Researcher: The target is a WGR domain-containing protein, possibly just one domain of it, and the binder is an antibody Fv.

Target: MNLFWIKENKYYKIIFQPTLFGTMDVICAWGRIGGNLGNYKVISSKDNKDIELIIEDIKKRRKQRGYSLCS

Starting design: VH: EVQLVESGGGLVKPGGSLRLSCAASGFTFSDYWMHWVRQTPEKRLEWVATINQDGSEKYFPDSVKGRFTISRDNAKNSLYLQMNSLRAEDTAVYYCARALELGTEGASRGMAVWGQGTTVTVSS VL: DIVMTQTPLSLSVTPGQPASISCKSSQRLEDPADEDVLNWYLQKPGQSPQLLIYYATKRHSGVPDRFSGSGSGTDFTLKISRVEAEDVGVYYCMQGLSKPFTFGGGTKVEIK

Modelled complex:
């Protein structure tokens, strides 16, 4: 399951990645559309107990930063 | 349960060398960028060095570039700072610190977990 | 280098009253994801620094909600809604956008 945001020529996306231990990591990636490889960070489920709260925070911040959700 | 413990500080004369160690526990050491930060006697905080997960990227401010080297041994959960050509202005408490997040260099820019520090005094 | 300027240099606060600390950067701190790469640290007497706030407004795990961060671009504020005795120490802001990573000069908070 992936979520994808766009603002002008920039993108921000999240990818849900199951771990080998049955937990879920949230990979956040961002960059310029059509540009070089962007940056990423990993929010480990070991560091956070509630994936839904993490997702809702990201949605809120992306909207506050002027991004439009595409999927 | 996340712990960082520095060691190797002491008194050294100007021009001398010293090697600091940082023992890490309670987390997967090899997943994180690591930093050295120092605190001067005037209580100012100064970034000293950064190393990525596999040691392929290392960064230093101009004040220590060429004199200090950072390394890590992921099998021993250990971070090191080699300090050469020491000067009086290098006198400080040296902390190792773990990055806040995993990821690229951009994600490593937070220093979330700090050790208790080790004191380096450079004096004639 | 990005210069980080903190004001005031010190605060003396009656317990239970609010405190506010300013941090200004010589350059904007927004990264390519439009996040402000600005951290706040507290160093209690005899202890190492501990992270309070990252990305200007996010509280680190275990930090009481009386601590809040605000601001964007070049102007940032740390607020303590009701100062407690355990909040005594030196507060530092730090930018992590550009190397060399730089800290503010610190703000000493005391109880009067």
């Amino acid at each position: 399951m992936n979520l994808f945001w766009i603002k002008e020529n920039k993108y921000y996306k999240i990818i849900f990645q199951p771990t080998l231990f049955g937990t879920m990591d949230v990979i956040c990636a961002w960059g310029r559309i059509g540009g070089n490889l962007g940056n990423y960070k990993v929010i480990s489920s070991k560091d956070n107990k509630d994936i839904e709260l993490i997702i809702e925070d990201i949605k809120k911040r992306r909207k506050q930063r002027g991004y439009s959700l595409c999927s | 349960e996340v712990q960082l413990v520095e060691s190797g500080g002491g008194l050294v004369k100007p021009g001398g060398s010293l090697r600091l160690s940082c023992a890490a526990s309670g987390f997967t050491f090899s997943d994180y960028w690591m930093h050295w930060v120092r605190q001067t006697p005037e209580k100012r905080l100064e970034w000293v060095a950064t190393i990525n997960q596999d040691g392929s990227e290392k960064y230093f401010p101009d004040s220590v570039k060429g004199r200090f080297t950072i390394s890590r041994d992921n099998a021993k959960n250990s971070l090191y700072l080699q300090m050469n050509s020491l000067r009086a202005e290098d006198t400080a408490v040296y902390y190792c610190a773990r990055a806040l997040e995993l990821g690229t260099e951009g994600a490593s820019r937070g220093m979330a977990v700090w050790g208790q520090g080790t004191t380096v005094t450079v004096s004639s | 280098d990005i210069v980080m300027t903190q004001t005031p240099l010190s605060l003396s606060v009656t317990p239970g009253q609010p405190a506010s600390i300013s941090c200004k950067s010589s350059q904007r701190l927004e990264d390519p994801a439009d996040e402000d790469v600005l951290n706040w640290y507290l160093q209690k007497p005899g202890q190492s620094p501990q992270l309070l706030i990252y990305y200007a407004t996010k509280r680190h795990s275990g930090v009481p909600d009386r601590f809040s961060g605000s601001g964007s671009g070049t102007d940032f504020t740390l607020k303590i809604s009701r100062v407690e005795a355990e909040d005594v120490g030196v507060y530092y802001c730090m930018q992590g956008l550009s190397k060399p990573f730089t800290f503010g000069g610190g703000t000493k908070v005391e109880i009067k």

Where is the site?

Modeller: It spans target strands carrying Lys7, Lys10, Trp30 and Asn39 through Ser44, and a helical stretch with Arg61, Arg62 and Arg65. Binder residues take H: for heavy chain or L: for light, numbered sequentially along each chain, while target residues have no prefix. All structures and outcomes here are computed predictions, plausible but untested by experiment.

Researcher: With the starting design as the baseline, what does H:Glu101 to Arg do?

Modeller: It is predicted to impair binding severely. In CDR-H3, the glutamate rests against Lys41 and forms a salt bridge with it. Arginine reverses the charge, so repulsion is a likely cause, though the mutant cannot be placed reliably.

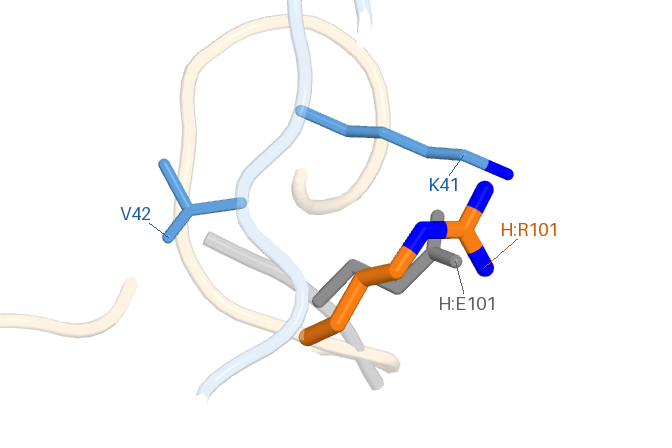
H:Glu101 to Arg, overlaid on the baseline pose near Lys41 and Val42, with the old side chain gray, the new one orange and target residues blue. Each close-up shows one of several predicted models, with close polar atoms joined by dashes; the discussion ignores those that don't recur across predictions.

Researcher: And L:Thr57 to Lys?

Modeller: That mutant is inferior by the score. This CDR-L2 threonine hydrogen-bonds to Arg61. The new pose is uncertain, but a long, positive side chain probably makes a poor neighbour for arginine.

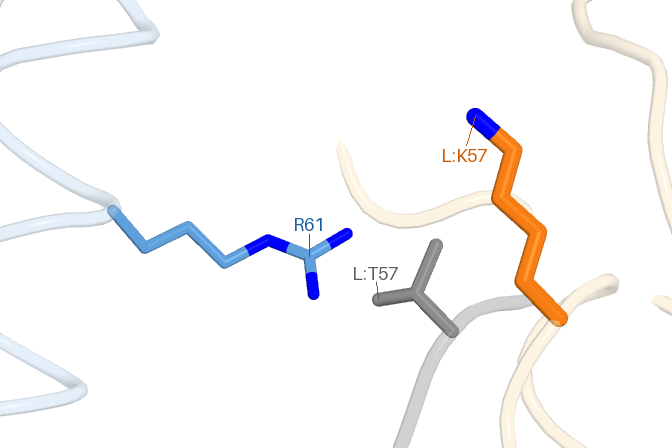
L:Thr57 to Lys beside target Arg61.

Researcher: What about H:Gly103 to Leu?

Modeller: The predicted effect is negative. The glycine, in CDR-H3, only grazes Tyr40 and Lys41, and leucine yields no dependable pose. The loop may lack room for a side chain, or need glycine's backbone freedom.

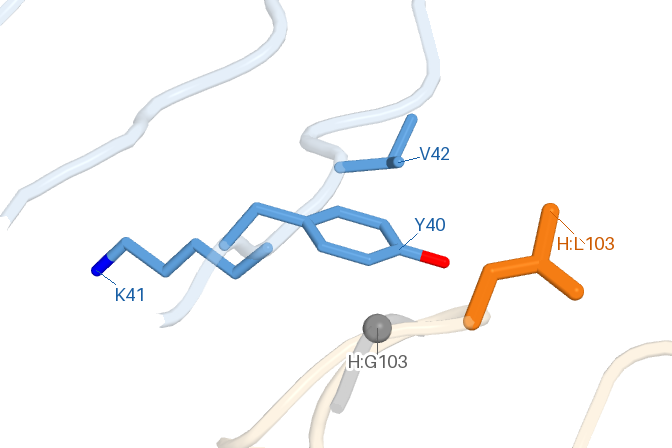
H:Gly103 to Leu, overlaid on the baseline pose by target Tyr40, Lys41 and Val42.

Researcher: Suppose H:Leu102 to Val comes with H:Gly103 to Lys.

Modeller: Together they are predicted to impair binding. The leucine lies against Val42, with a hydrogen bond between their backbones, whereas the mutant's placement is unclear. Valine has less reach, and lysine adds bulk and positive charge near Lys41, so either could be responsible.

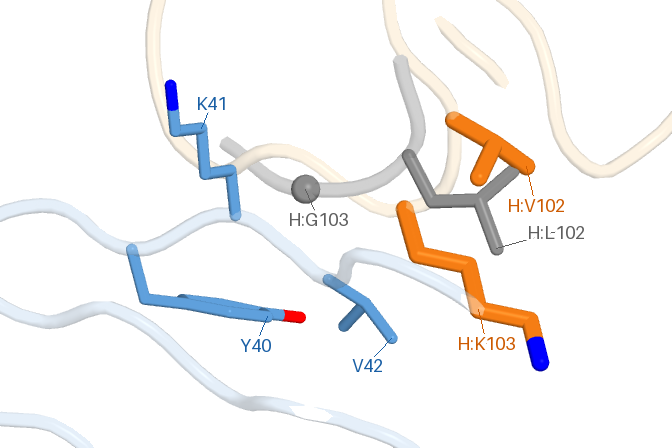
H:Leu102 to Val and H:Gly103 to Lys with target Tyr40, Lys41 and Val42.

Researcher: How does H:Leu102 to Arg fare?

Modeller: It is far superior by the score and becomes the baseline. Arginine keeps the packing and backbone bond with Val42, then adds a salt bridge to Asp25 and a hydrogen bond to Ser44. Its hydrocarbon stem apparently does leucine's job while its charged tip reaches polar partners.

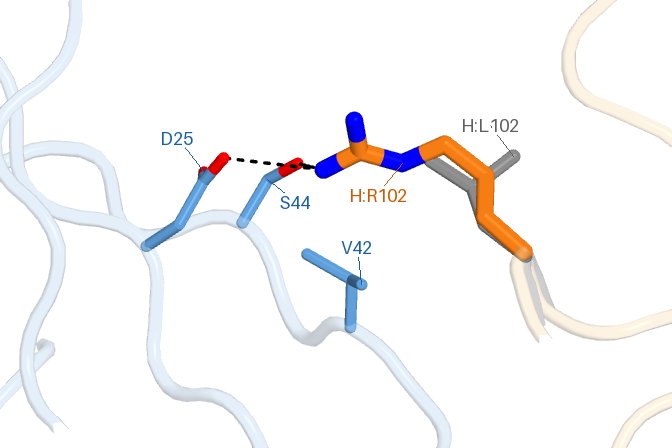
H:Leu102 to Arg among target Asp25, Val42 and Ser44.

Researcher: What happens with H:Glu105 to Pro?

Modeller: The predicted effect is negative. Either residue merely brushes Asn39, so contacts don't explain it. Proline may constrain CDR-H3 unfavourably.

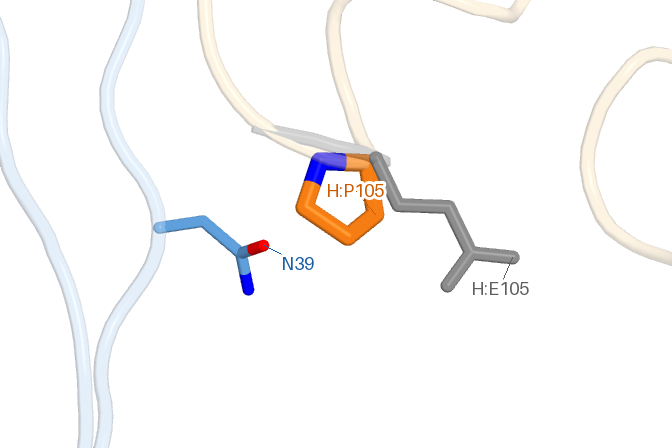
H:Glu105 to Pro near target Asn39.

Researcher: And next door, H:Gly106 to Asn?

Modeller: By the score, it is inferior. Glycine hydrogen-bonds to Asn39 through its backbone, and asparagine bonds to the same residue. Since the partner is retained, the cost may lie in loop shape.

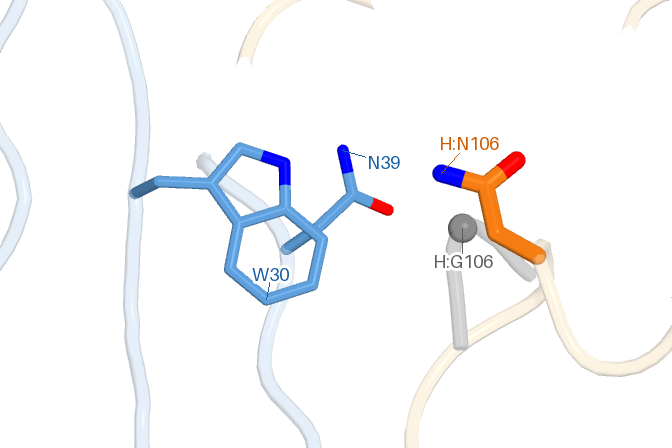
H:Gly106 to Asn with target Trp30 and Asn39.

Researcher: What of H:Ala107 to Tyr together with L:Asp34 to Pro?

Modeller: The predicted effect is strongly negative. The alanine sits against Lys41. The aspartate, in CDR-L1, forms salt bridges with Lys7 and Lys10, and both touches and hydrogen-bonds to Arg65 and Tyr67. No trustworthy pose emerges for the mutant. Losing the acid could be costly, but so could crowding by tyrosine.

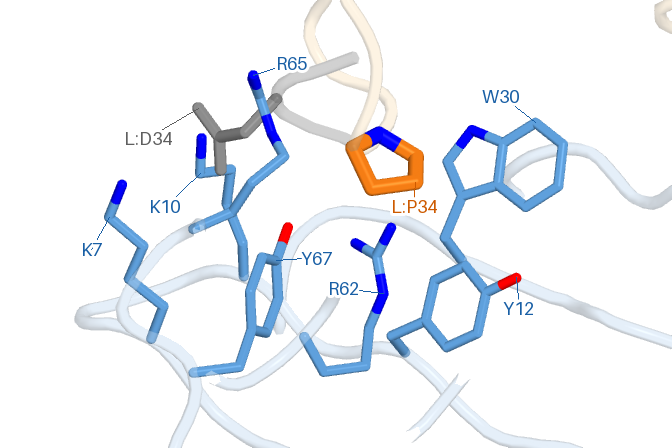
L:Asp34 to Pro amid target Lys7, Lys10, Arg65 and Tyr67.

Researcher: How about H:Gly110 to Gln?

Modeller: This edit is predicted to improve binding and joins the baseline. Neither residue holds a lasting contact with the target, although H:Ala107 now meets Trp30. An indirect effect on CDR-H3 shape is possible, but no direct contact accounts for the gain.

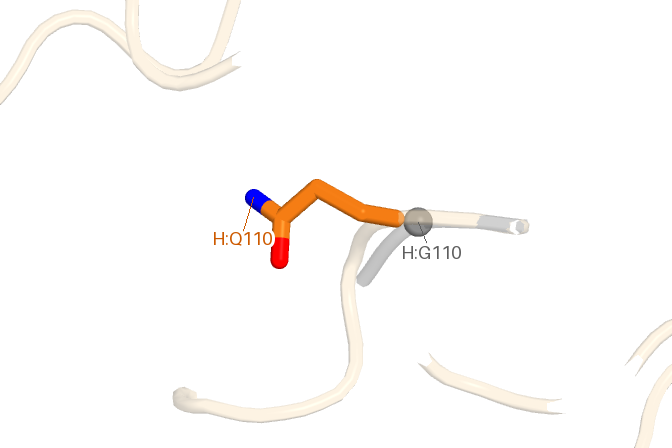
H:Gly110 to Gln, with no target residue near enough to draw.

Researcher: What does H:Ala107 to Asp give?

Modeller: A mutant inferior by the score. Aspartate stays against Lys41 but loses Trp30. The H:Gly106 bond to Asn39 also goes, as does packing of H:Glu101 on Lys41 and L:Asp34 on Lys7. Despite the nearby lysine, a small nonpolar group seems to suit this spot beside an aromatic ring better.

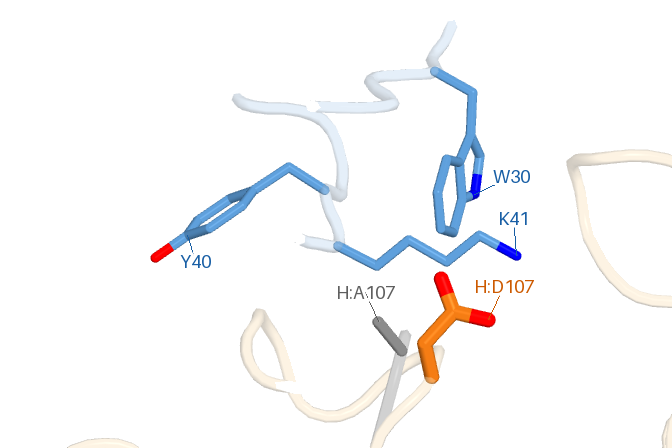
H:Ala107 to Asp by target Trp30, Tyr40 and Lys41.

Researcher: And H:Thr104 to Tyr?

Modeller: It is predicted to impair binding greatly. Threonine nestles against Asn39 and Tyr40, hydrogen-bonding to Asn39 and to the Tyr40 backbone. Tyrosine retains only the backbone pairing and packing with Tyr40, and H:Ala107 loses Trp30. Threonine holds its hydroxyl close to the main chain, while tyrosine's probably lies too far out to substitute.

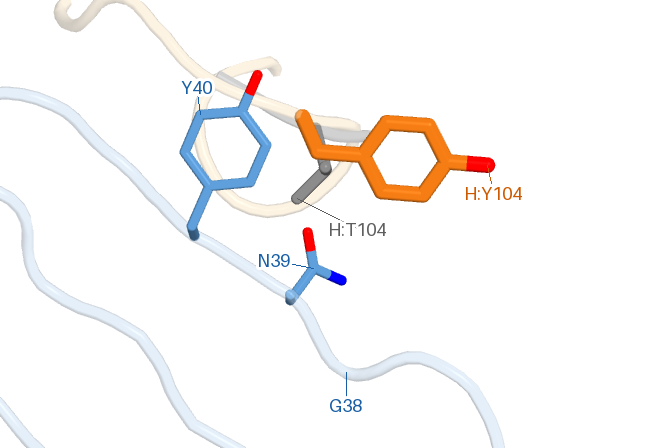
H:Thr104 to Tyr along target Gly38, Asn39 and Tyr40.

Researcher: What comes of H:Glu101 to Phe with L:Pro32 to Asp?

Modeller: The pair is superior by the score, and both enter the baseline. Phenylalanine gives up the Lys41 salt bridge but lies against both Lys41 and Ile43. In CDR-L1, proline only skims Lys10, Trp30 and Tyr67, whereas aspartate meets Arg32 in a salt bridge and bonds to Tyr67 through its backbone. Elsewhere, L:Tyr55 gains a hydrogen bond to Lys41, L:Asp34 loses its bond to Tyr67, and H:Ala107 leaves Trp30. Either edit, or both, could supply the benefit.

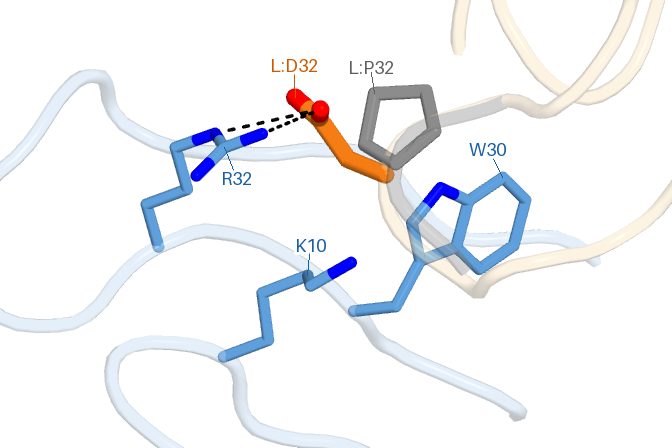
L:Pro32 to Asp near target Lys10, Trp30 and Arg32.

Researcher: And H:Gly106 to Leu with L:Glu35 to Tyr?

Modeller: Their predicted effect is large and negative. Leucine trades glycine's backbone bond to Asn39 for packing. The CDR-L1 glutamate forms salt bridges with Arg61, Arg62 and Arg65, while tyrosine instead bonds to Tyr12 and Lys41. L:Asp36 picks up Arg65, but L:Tyr55 and L:Lys58 lose contacts with Arg61. Removing an acid from that arginine cluster plausibly hurts, though leucine may share the blame.

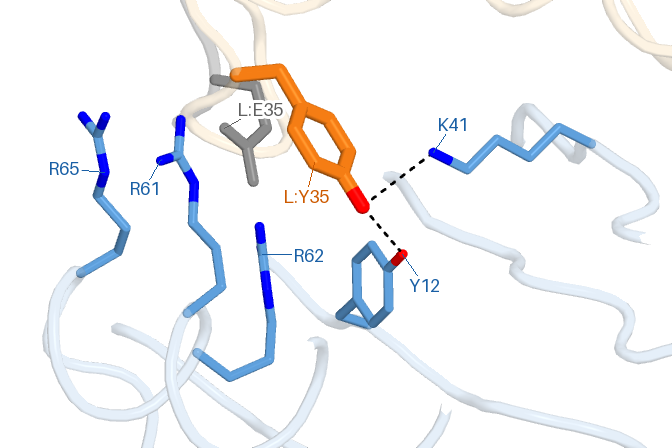
L:Glu35 to Tyr among target Tyr12, Lys41, Arg61, Arg62 and Arg65.

Researcher: How does H:Gly103 to Tyr compare?

Modeller: It is far inferior by the score. Where glycine makes scant contact, tyrosine presses on Tyr40 and Val42. However, the backbone bonds from H:Arg102 to Val42 and H:Thr104 to Tyr40 disappear, along with the arginine's bond to Ser44. Bulk seems to pry the loop off the target strand, which would fit the leucine and lysine mutants too.

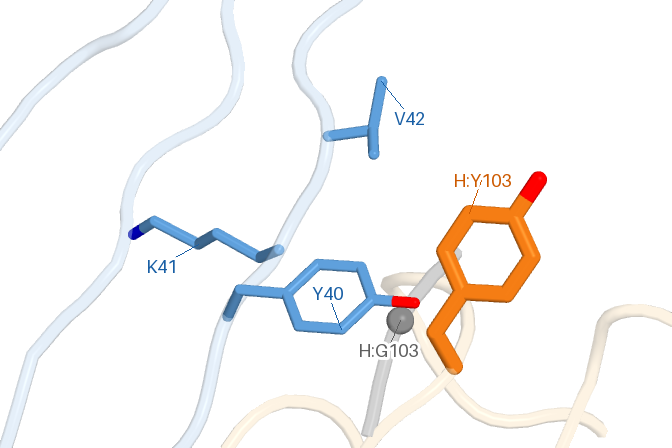
H:Gly103 to Tyr beside target Tyr40, Lys41 and Val42.

Researcher: What about H:Arg102 to Phe plus L:Ala33 to Tyr?

Modeller: They are predicted to impair binding sharply. The binder adopts a different pose, in which phenylalanine just grazes Asn36 and arginine's links to Asp25, Val42 and Ser44 are gone. Tyrosine keeps alanine's packing against Tyr12 and Trp30 and adds Tyr67, but loses the backbone bond to Arg62. The two contributions cannot be separated.

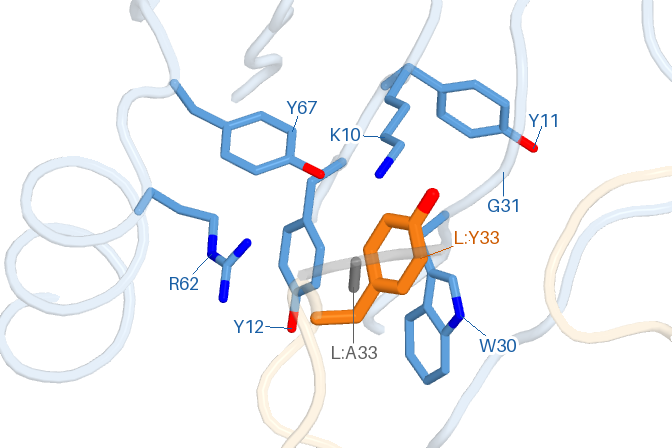
L:Ala33 to Tyr with target Tyr12, Trp30, Arg62 and Tyr67.

Researcher: And L:Asp32 to Met?

Modeller: The score is essentially unchanged, and the baseline keeps aspartate. Methionine forgoes the Arg32 salt bridge and the Tyr67 bond but lies along Lys10, Trp30, Gly31 and Arg32, while L:Asp34 regains its bond to Tyr67. Broader packing appears to offset the lost charge pairing.

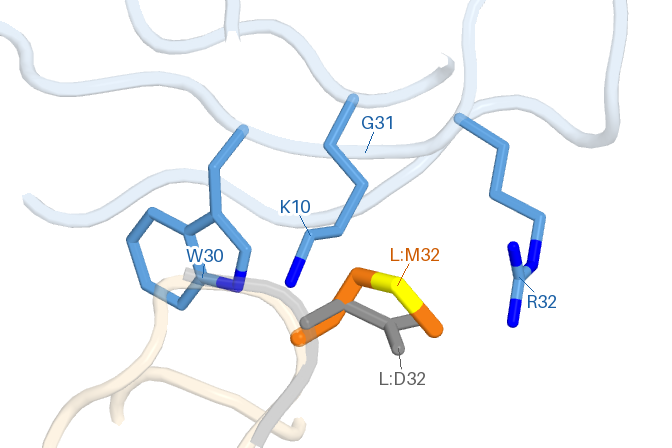
L:Asp32 to Met by target Lys10, Trp30, Gly31 and Arg32.

Researcher: What does H:Gly106 to Ile do?

Modeller: Its predicted effect is negative. Isoleucine touches Trp30, Asn39 and Tyr40 but lacks the backbone bond to Asn39. L:Asp34 recovers its Tyr67 bond, while L:Glu35 no longer packs against Arg61. As with asparagine and leucine, a side chain may disturb a conformation that glycine allows.

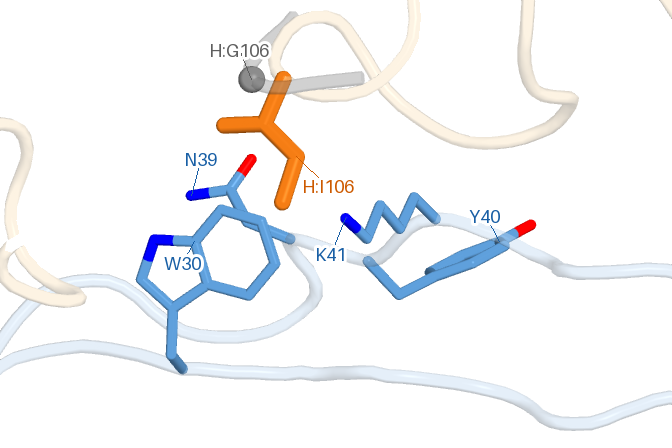
H:Gly106 to Ile near target Trp30, Asn39, Tyr40 and Lys41.

Researcher: Which design ranks highest overall?

Modeller: The one combining H:Glu101 to Phe, H:Leu102 to Arg, H:Gly110 to Gln and L:Pro32 to Asp. It is far superior to the start by the score, and its interface is predicted with confidence.

Final design: VH: EVQLVESGGGLVKPGGSLRLSCAASGFTFSDYWMHWVRQTPEKRLEWVATINQDGSEKYFPDSVKGRFTISRDNAKNSLYLQMNSLRAEDTAVYYCARALFRGTEGASRQMAVWGQGTTVTVSS VL: DIVMTQTPLSLSVTPGQPASISCKSSQRLEDDADEDVLNWYLQKPGQSPQLLIYYATKRHSGVPDRFSGSGSGTDFTLKISRVEAEDVGVYYCMQGLSKPFTFGGGTKVEIK

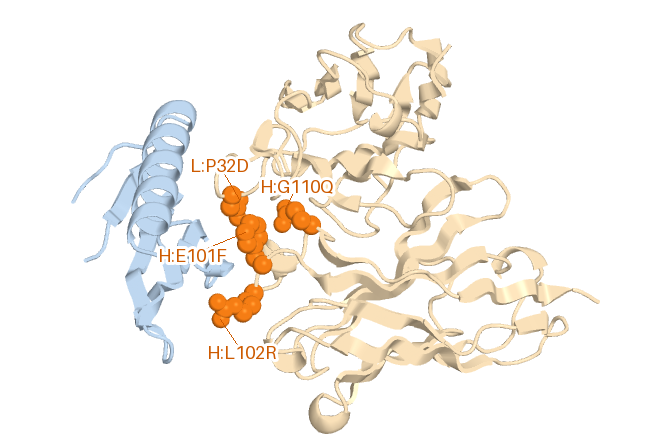
The final complex, with target pale blue, binder pale orange and side chains that differ from the start as orange spheres.

Researcher: So what does this target want from a binder?

Modeller: The predictions favour a CDR-H3 that pairs backbone to backbone with Tyr40 and Val42. That goes with a long, positive H:Arg102 reaching Asp25 and Ser44, a short, hydroxyl-bearing H:Thr104, and small residues at H:Gly103, H:Gly106 and H:Ala107. H:Gln110 is favoured without steady target contact, and H:Phe101 suits the surface at Lys41 and Ile43, at least alongside the light-chain edit.

In CDR-L1, they favour acids facing the target's basic residues: L:Asp34 at Lys7 and Lys10, and L:Glu35 at the helical arginines, though the evidence for each comes from paired edits. At L:Asp32, either charge pairing or methionine's packing serves.

They argue against new positive charge beside Lys41 or Arg61, proline in place of H:Glu105, and bulky side chains that gain packing at the expense of the hydrogen bonds along the target strand.